Mutations in a minibinder against Fra a 1.07

The target is Fra a 1.07, a major allergen of strawberry (Fragaria ananassa). The site comprises a long helix near its C-terminus and neighbouring segments, where a hydrophobic patch lies among charged side chains.

Target sequence: MGVFTYETEFTSVIPPPRLYKAFVLDTDNLIPKIAPQAVKSTELVQGDGGVGTIKKIHLGEGSEYSYVKHQIDGLDKDNFVYNYSIIEGDAIGDKVEKISYEIKLVASPSGGSIIKSTSHYHCKGEVEIKEEHVKAGKERAAGLFKIIENYLLGNPDAYN

Starting minibinder, 85 residues: GEEELTEEEIKLKLEEMTMRFIGEFMDFMKENNKIKPVTREDLDKLYDELAEKYEVKEIFDEKNAEKLKRILSKYIDEMLKVFEN

Computed backbone of the complex, before any changes:
């Protein structure tokens, strides 16, 4: 079993406290509203939203897959940390056991956020993760952050 | 793949491309709404430009290219409703 680790960064003009509220704390209500092609709906199958919570996320038409399950591994509101794992779902495929993410929002010198993301692909056996999987995940995250940013810019009273 | 993309690889590329186009739409709206409201026609034109730029017809067969266009067209309709102030 191999673990493949990737690091990436995204940027936003939205400061970390506001972005964290939207992206992390209220994501289950916000994302289906502003990105229905990515997420149709989310339900909690275990937990109350804290660490250890398991969510079933029903994917939207933009995905060829039907659902994923996320487990919340860590939350730190004061340091804008959000860690979670994709533990089940069609999108994992046969060759990956789980994908864990470590996300931290850091204030940008220009007044917004730098979103630092580390992903760990836990592959089954001797299987190598394909570049397409990693690239698709990166583009999905980039698109979602841009959608959230535009929503927040157009709705100045939201998530203050 | 070695000769052709697998069905799973095509699915991942379609998802990737969908989100890439949406990101481009968001960048366009962020920059251009400062001047005047972005219209559906502006986004349709942008779609055509991006489809050429990202070589959609070279990457996807006709069926998948039409699927991409349909998904993005539906998203544009919803986005213009949700992103109003």
């Amino acid at each position: 079993m191999g673990v493949f680790t990737y690091e990436t960064e995204f940027t936003s003009v939205i400061p970390p406290p506001r972005l964290y509220k939207a992206f992390v704390l209220d994501t289950d209500n916000l994302i289906p509203k502003i990105a229905p092609q990515a997420v149709k709906s989310t339900e909690l199958v275990q937990g109350d939203g804290g660490v250890g919570t398991i969510k079933k996320i029903h994917l939207g038409e933009g995905s060829e897959y039907s659902y994923v399950k996320h487990q919340i591994d860590g939350l730190d509101k004061d340091n804008f940390v959000y860690n979670y794992s994709i533990i089940e779902g069609d999108a994992i495929g046969d060759k990956v056991e789980k994908i864990s993410y470590e996300i931290k929002l850091v204030a940008s010198p220009s007044g917004g956020s730098i979103i630092k993301s580390t992903s760990h692909y836990h592959c089954k056996g001797e299987v190598e993760i394909k570049e397409e999987h990693v690239k698709a995940g990166k583009e999905r995250a980039a698109g979602l952050f841009k959608i959230i940013e535009n929503y927040l810019l157009g709705n100045p009273d939201a998530y203050n | 793949g070695e000769e052709e993309l697998t069905e799973e690889e095509i699915k991942l590329k379609l998802e990737e491309m969908t989100m890439r186009f949406i990101g481009e739409f968001m960048d366009f709206m962020k920059e251009n709404n400062k001047i005047k409201p972005v219209t559906r026609e502006d986004l349709d034109k942008l779609y055509d430009e991006l489809a050429e730029k990202y070589e959609v017809k070279e990457i996807f067969d006709e069926k998948n290219a039409e699927k991409l266009k349909r998904i993005l067209s539906k998203y544009i309709d919803e986005m213009l409703k949700v992103f109003e102030n």

All structures and binding outcomes here come from computation, not experiment.

In the starting model, binder helix 1 follows the long target helix, placing M19, I22 and M26 along the patch around target G143, L144 and I147, with salt bridges on either side. Binder helix 3 reaches the target loops around Q37 and G62. Each mutant is made from, and compared with, the best design so far, called the incumbent.

E15D+I71R+K74H is predicted to diminish binding sharply. In the incumbent, binder E15 and K74 form salt bridges with target R140 and E61, respectively, and binder I71 rests against target G62. The mutant cannot be placed reliably on the target. A shorter acid, a bulky cation and a mostly neutral histidine could each disturb these contacts, but their effects cannot be separated.

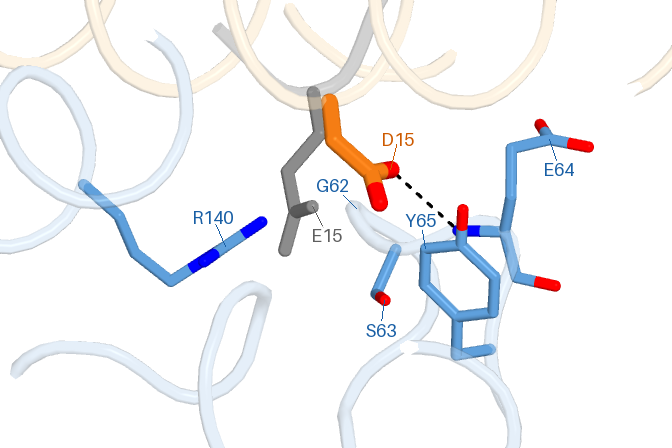
The E15D mutation near target E64, Y65 and R140, with the old side chain in gray, the new one in orange and target residues in blue. Dashes in these pictures mark polar contacts in a single prediction; the discussion ignores those that don't recur across predictions.

F25I, in helix 1, is expected to hurt greatly. Binder F25 makes no lasting contact with the target, yet the mutant has no dependable binding mode. The ring may support the binder's own fold, although the contacts do not establish this.

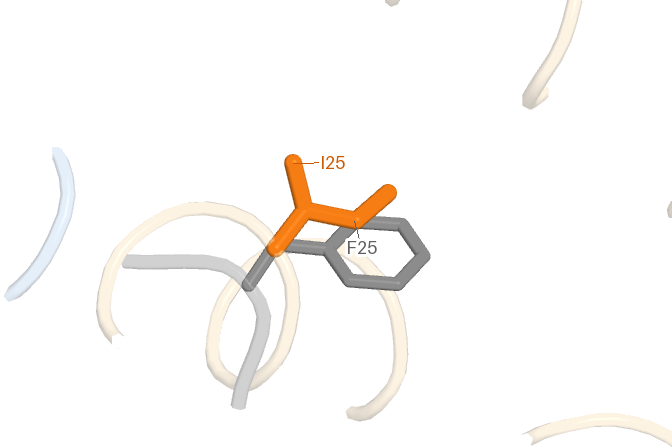
The F25I mutation, with no target residue near enough to draw.

L72M, in helix 3, yields a far poorer predicted binder. Binder L72 also lacks a steady target partner, and the modelled complex becomes uncertain. Exchanging a branched side chain for a flexible one might unsettle the helix packing of this design.

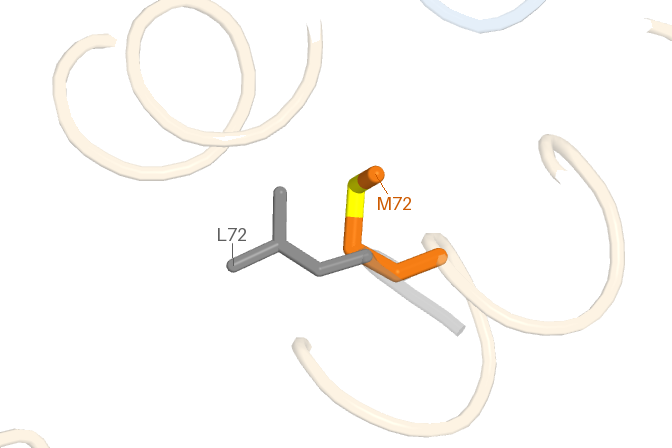
The L72M mutation, with no target residue within drawing range.

E16T, in helix 1, underperforms in silico. Binder E16 lies against target K135, A136 and E139 and pairs with the lysine's charge. Threonine touches only target E139, and binder R20 loses its salt bridge to that residue. The lost reach and charge pairing apparently outweigh any relief from separating two acids.

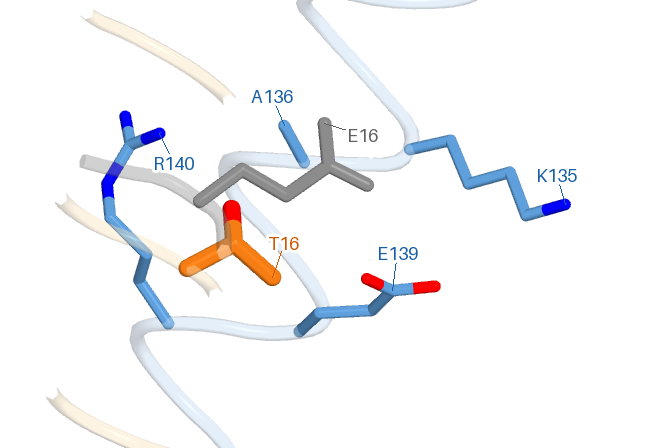
The E16T mutation beside target K135, A136, E139 and R140.

E9Y, early in helix 1, is predicted to be tolerated, without benefit. A salt bridge to target K130 disappears, as does a close approach to the like charge of target E132, which the tyrosine only grazes. The two effects may cancel, and the starting design remains the incumbent.

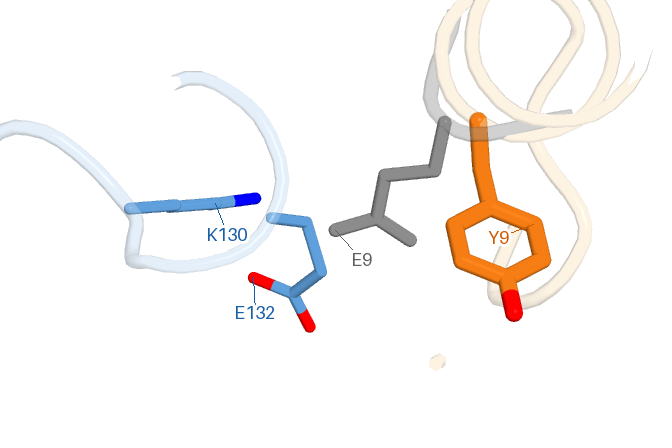
The E9Y mutation beside target K130 and E132.

Y75S, in helix 3, is predicted to be damaging. The tyrosine leans on target Q37 and hydrogen-bonds to the backbone of target I34, whereas serine scarcely reaches Q37. Binder M19 also loses contact with target L144. A large side chain seems useful for filling this part of the interface.

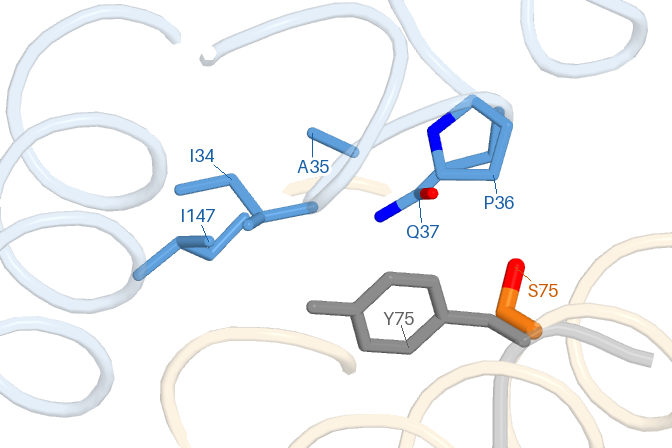
The Y75S mutation with target I34, P36, Q37 and I147.

F28W, in helix 1, is predicted to boost binding greatly and is carried forward. Neither ring contacts the target steadily, so the effect is probably indirect, perhaps through the seating of the binder's helices. New contacts join binder M19, K74 and E78 to target E139, Q37 and P36, respectively. Meanwhile, binder I22 leaves target Q37, and binder Y75 loses its hydrogen bond to target I34.

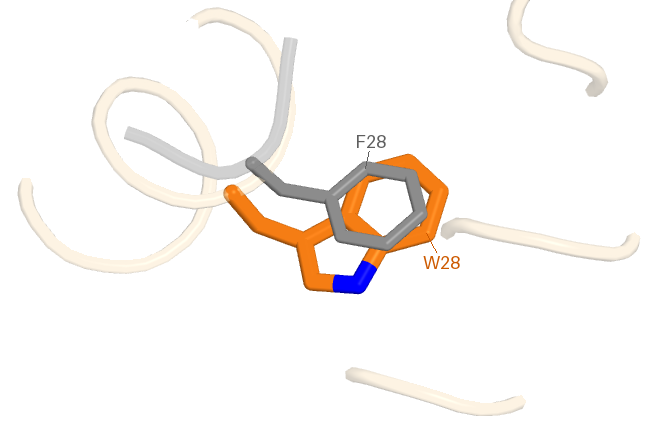
The F28W mutation, with no target residue close enough to show.

I22Y+M26E+K30H, all in helix 1, is expected to hurt severely. Binder I22 and M26 both cover target I147 in the incumbent, while binder K30 pairs with target E149. No trustworthy complex emerges for the mutant. Crowding, a charge on the hydrophobic patch and a lost salt bridge are all plausible causes.

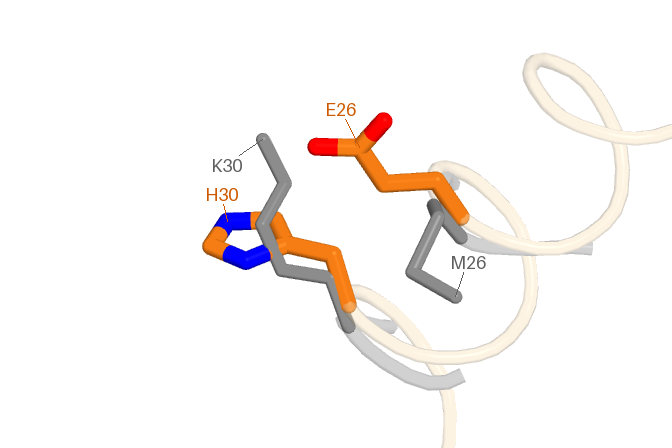
The M26E and K30H mutations, with the old binder overlaid on the new pose and no target residue near enough to draw.

K30M alone underperforms by a wide margin in silico. Methionine preserves the contact with target L153 but cannot form the salt bridge to target E149, which suggests that lysine's charge matters here. Packing between binder D27 and target K146, and between binder E78 and target P36, is also lost.

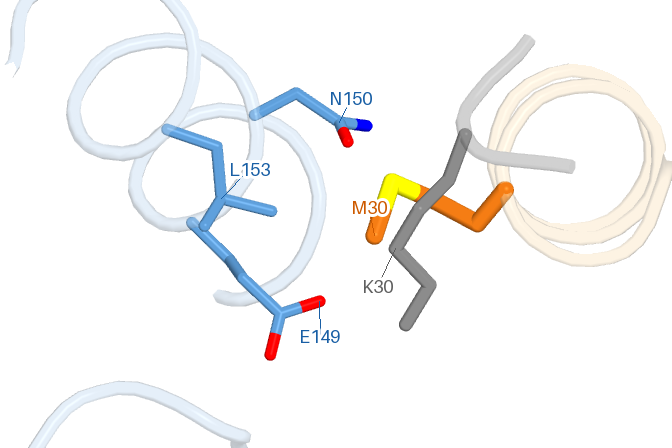
The K30M mutation beside target E149, N150 and L153.

I71S is predicted to be highly damaging. Binder I71 sits against target G62, and with serine the binder's placement becomes uncertain. Glycine leaves the loop backbone accessible, and a sizeable nonpolar side chain probably covers it better than a small polar one.

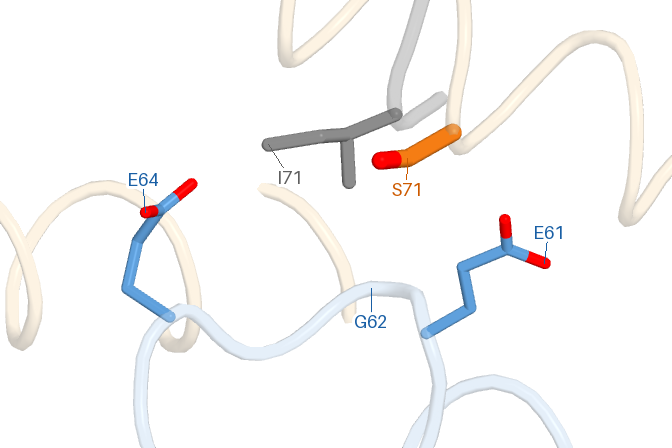
The I71S mutation beside target E61, G62 and E64.

M19W+F25I+P37S strongly outperforms the incumbent in silico, and all three mutations are kept. Binder W19 retains methionine's contacts with target E139, R140, G143 and L144 and adds target A38 and I147. The broad indole appears to fill the space over the glycine, linking the target's helix and loop. Binder position 25 and loop position 37 have no steady target contacts before or after. W19 thus offers the most visible explanation, but no mutant isolates it. F25I, very harmful alone in the starting design, is at least accommodated in this setting.

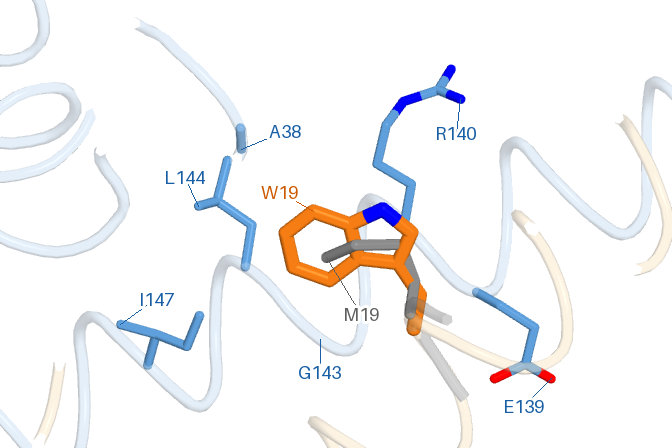
The M19W mutation among target A38, E139, R140, G143, L144 and I147.

E16A+M26Q+Y75F leaves predicted binding about the same and is not adopted. Binder A16 touches only target A136, giving up K135 and E139. Binder Q26 keeps methionine's contacts with target K146, I147 and N150 and adds a hydrogen bond to N150. Binder F75 stays on target Q37 and reaches I147, but loses the tyrosine's packing and backbone hydrogen bond at target A38. Gains and losses may offset one another.

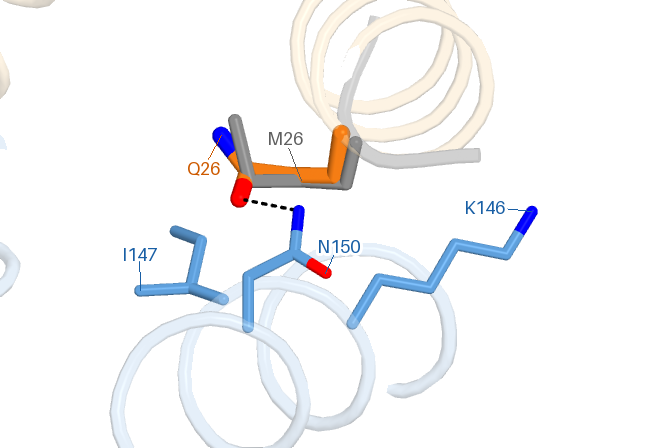
The M26Q mutation beside target K146, I147 and N150.

M26L+K30D+I71T is a poorer predicted binder. Binder L26 retains its packing partners but loses the backbone hydrogen bond to target N150. Binder D30 faces target E149 with a like charge in place of a salt bridge, and binder T71 only brushes target G62. The changes at 30 and 71 echo the earlier single mutants, though each one's share is unknown.

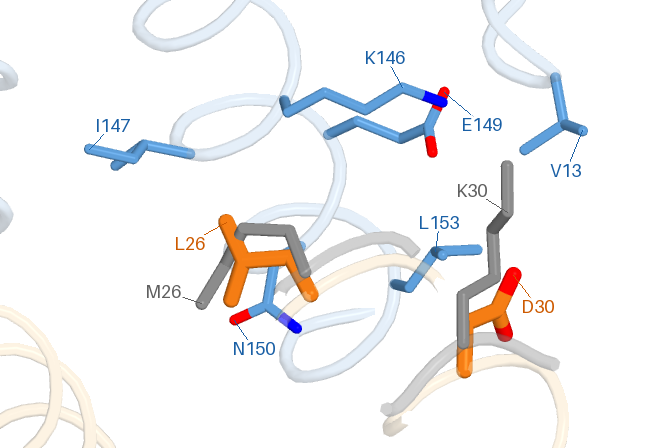
The M26L and K30D mutations with target K146, I147, E149, N150 and L153.

L12Y, in helix 1, is predicted to be neutral and is not kept. Like leucine, tyrosine lies against target E132 and H133, and it adds a hydrogen bond to the histidine, while binder Y75 loses its bond to target A38. A new hydrogen bond near the interface edge may be worth little because water competes for it.

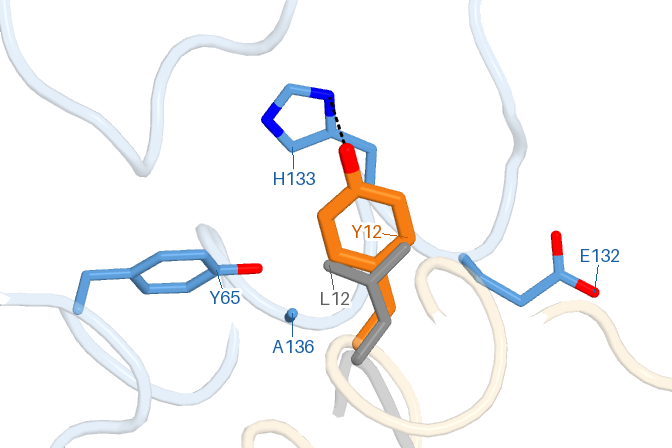
The L12Y mutation with target Y65, E132, H133 and A136.

L72M, now made in the current incumbent, is expected to help slightly and is retained. Binder position 72 still has no steady target contact, and the only contact change, loss of the hydrogen bond from binder Y75 to target A38, does not explain the gain. The contrast with its large penalty in the starting design suggests that its effect depends on the surrounding binder residues.

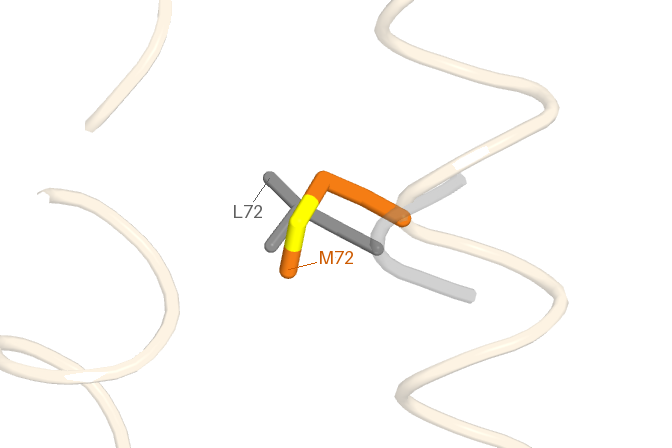
The L72M mutation, with no target residue close enough to appear.

The best design overall carries M19W+F25I+F28W+P37S+L72M. It is a far better predicted binder than the starting design, and its interface is modelled with confidence.

Final sequence: GEEELTEEEIKLKLEEMTWRFIGEIMDWMKENNKIKSVTREDLDKLYDELAEKYEVKEIFDEKNAEKLKRIMSKYIDEMLKVFEN

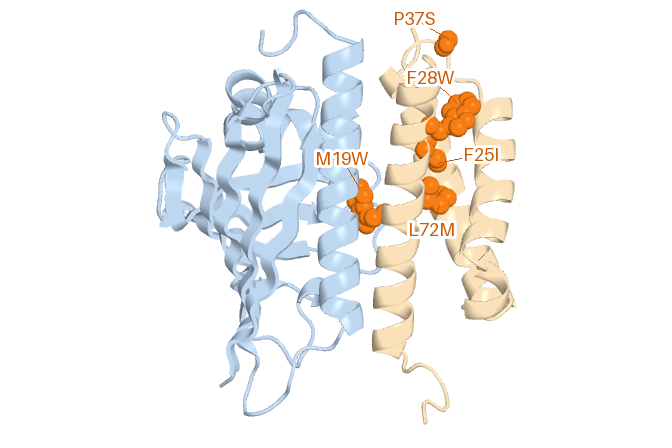
The whole final complex, with the target in pale blue, the binder in pale orange and side chains that differ from the start as orange spheres.

For this target, the predictions favor a largely hydrophobic centre on binder helix 1: tryptophan at 19 over target G143 and L144, isoleucine at 22 against target I147, and a long uncharged side chain at 26, either methionine or possibly glutamine. These preferences rest on combined mutations. Complementary charges flank the centre, most clearly binder K30 opposite target E149, with binder E15, R20 and D27 pairing with target R140, E139 and K146. On helix 3, the models favor isoleucine at 71 against target G62 and an aromatic ring at 75 against target Q37, where bulk seems to matter more than the hydrogen bond. Binder positions 9 and 12 accept tyrosine without gain.

The predictions argue against removing the positive charge at binder position 30 and against small polar residues at 71 or 75, or threonine at 16. They also favor tryptophan at 28, despite its lack of steady target contact. Such indirect positions, including 25 and 72, are best judged anew in each sequence background.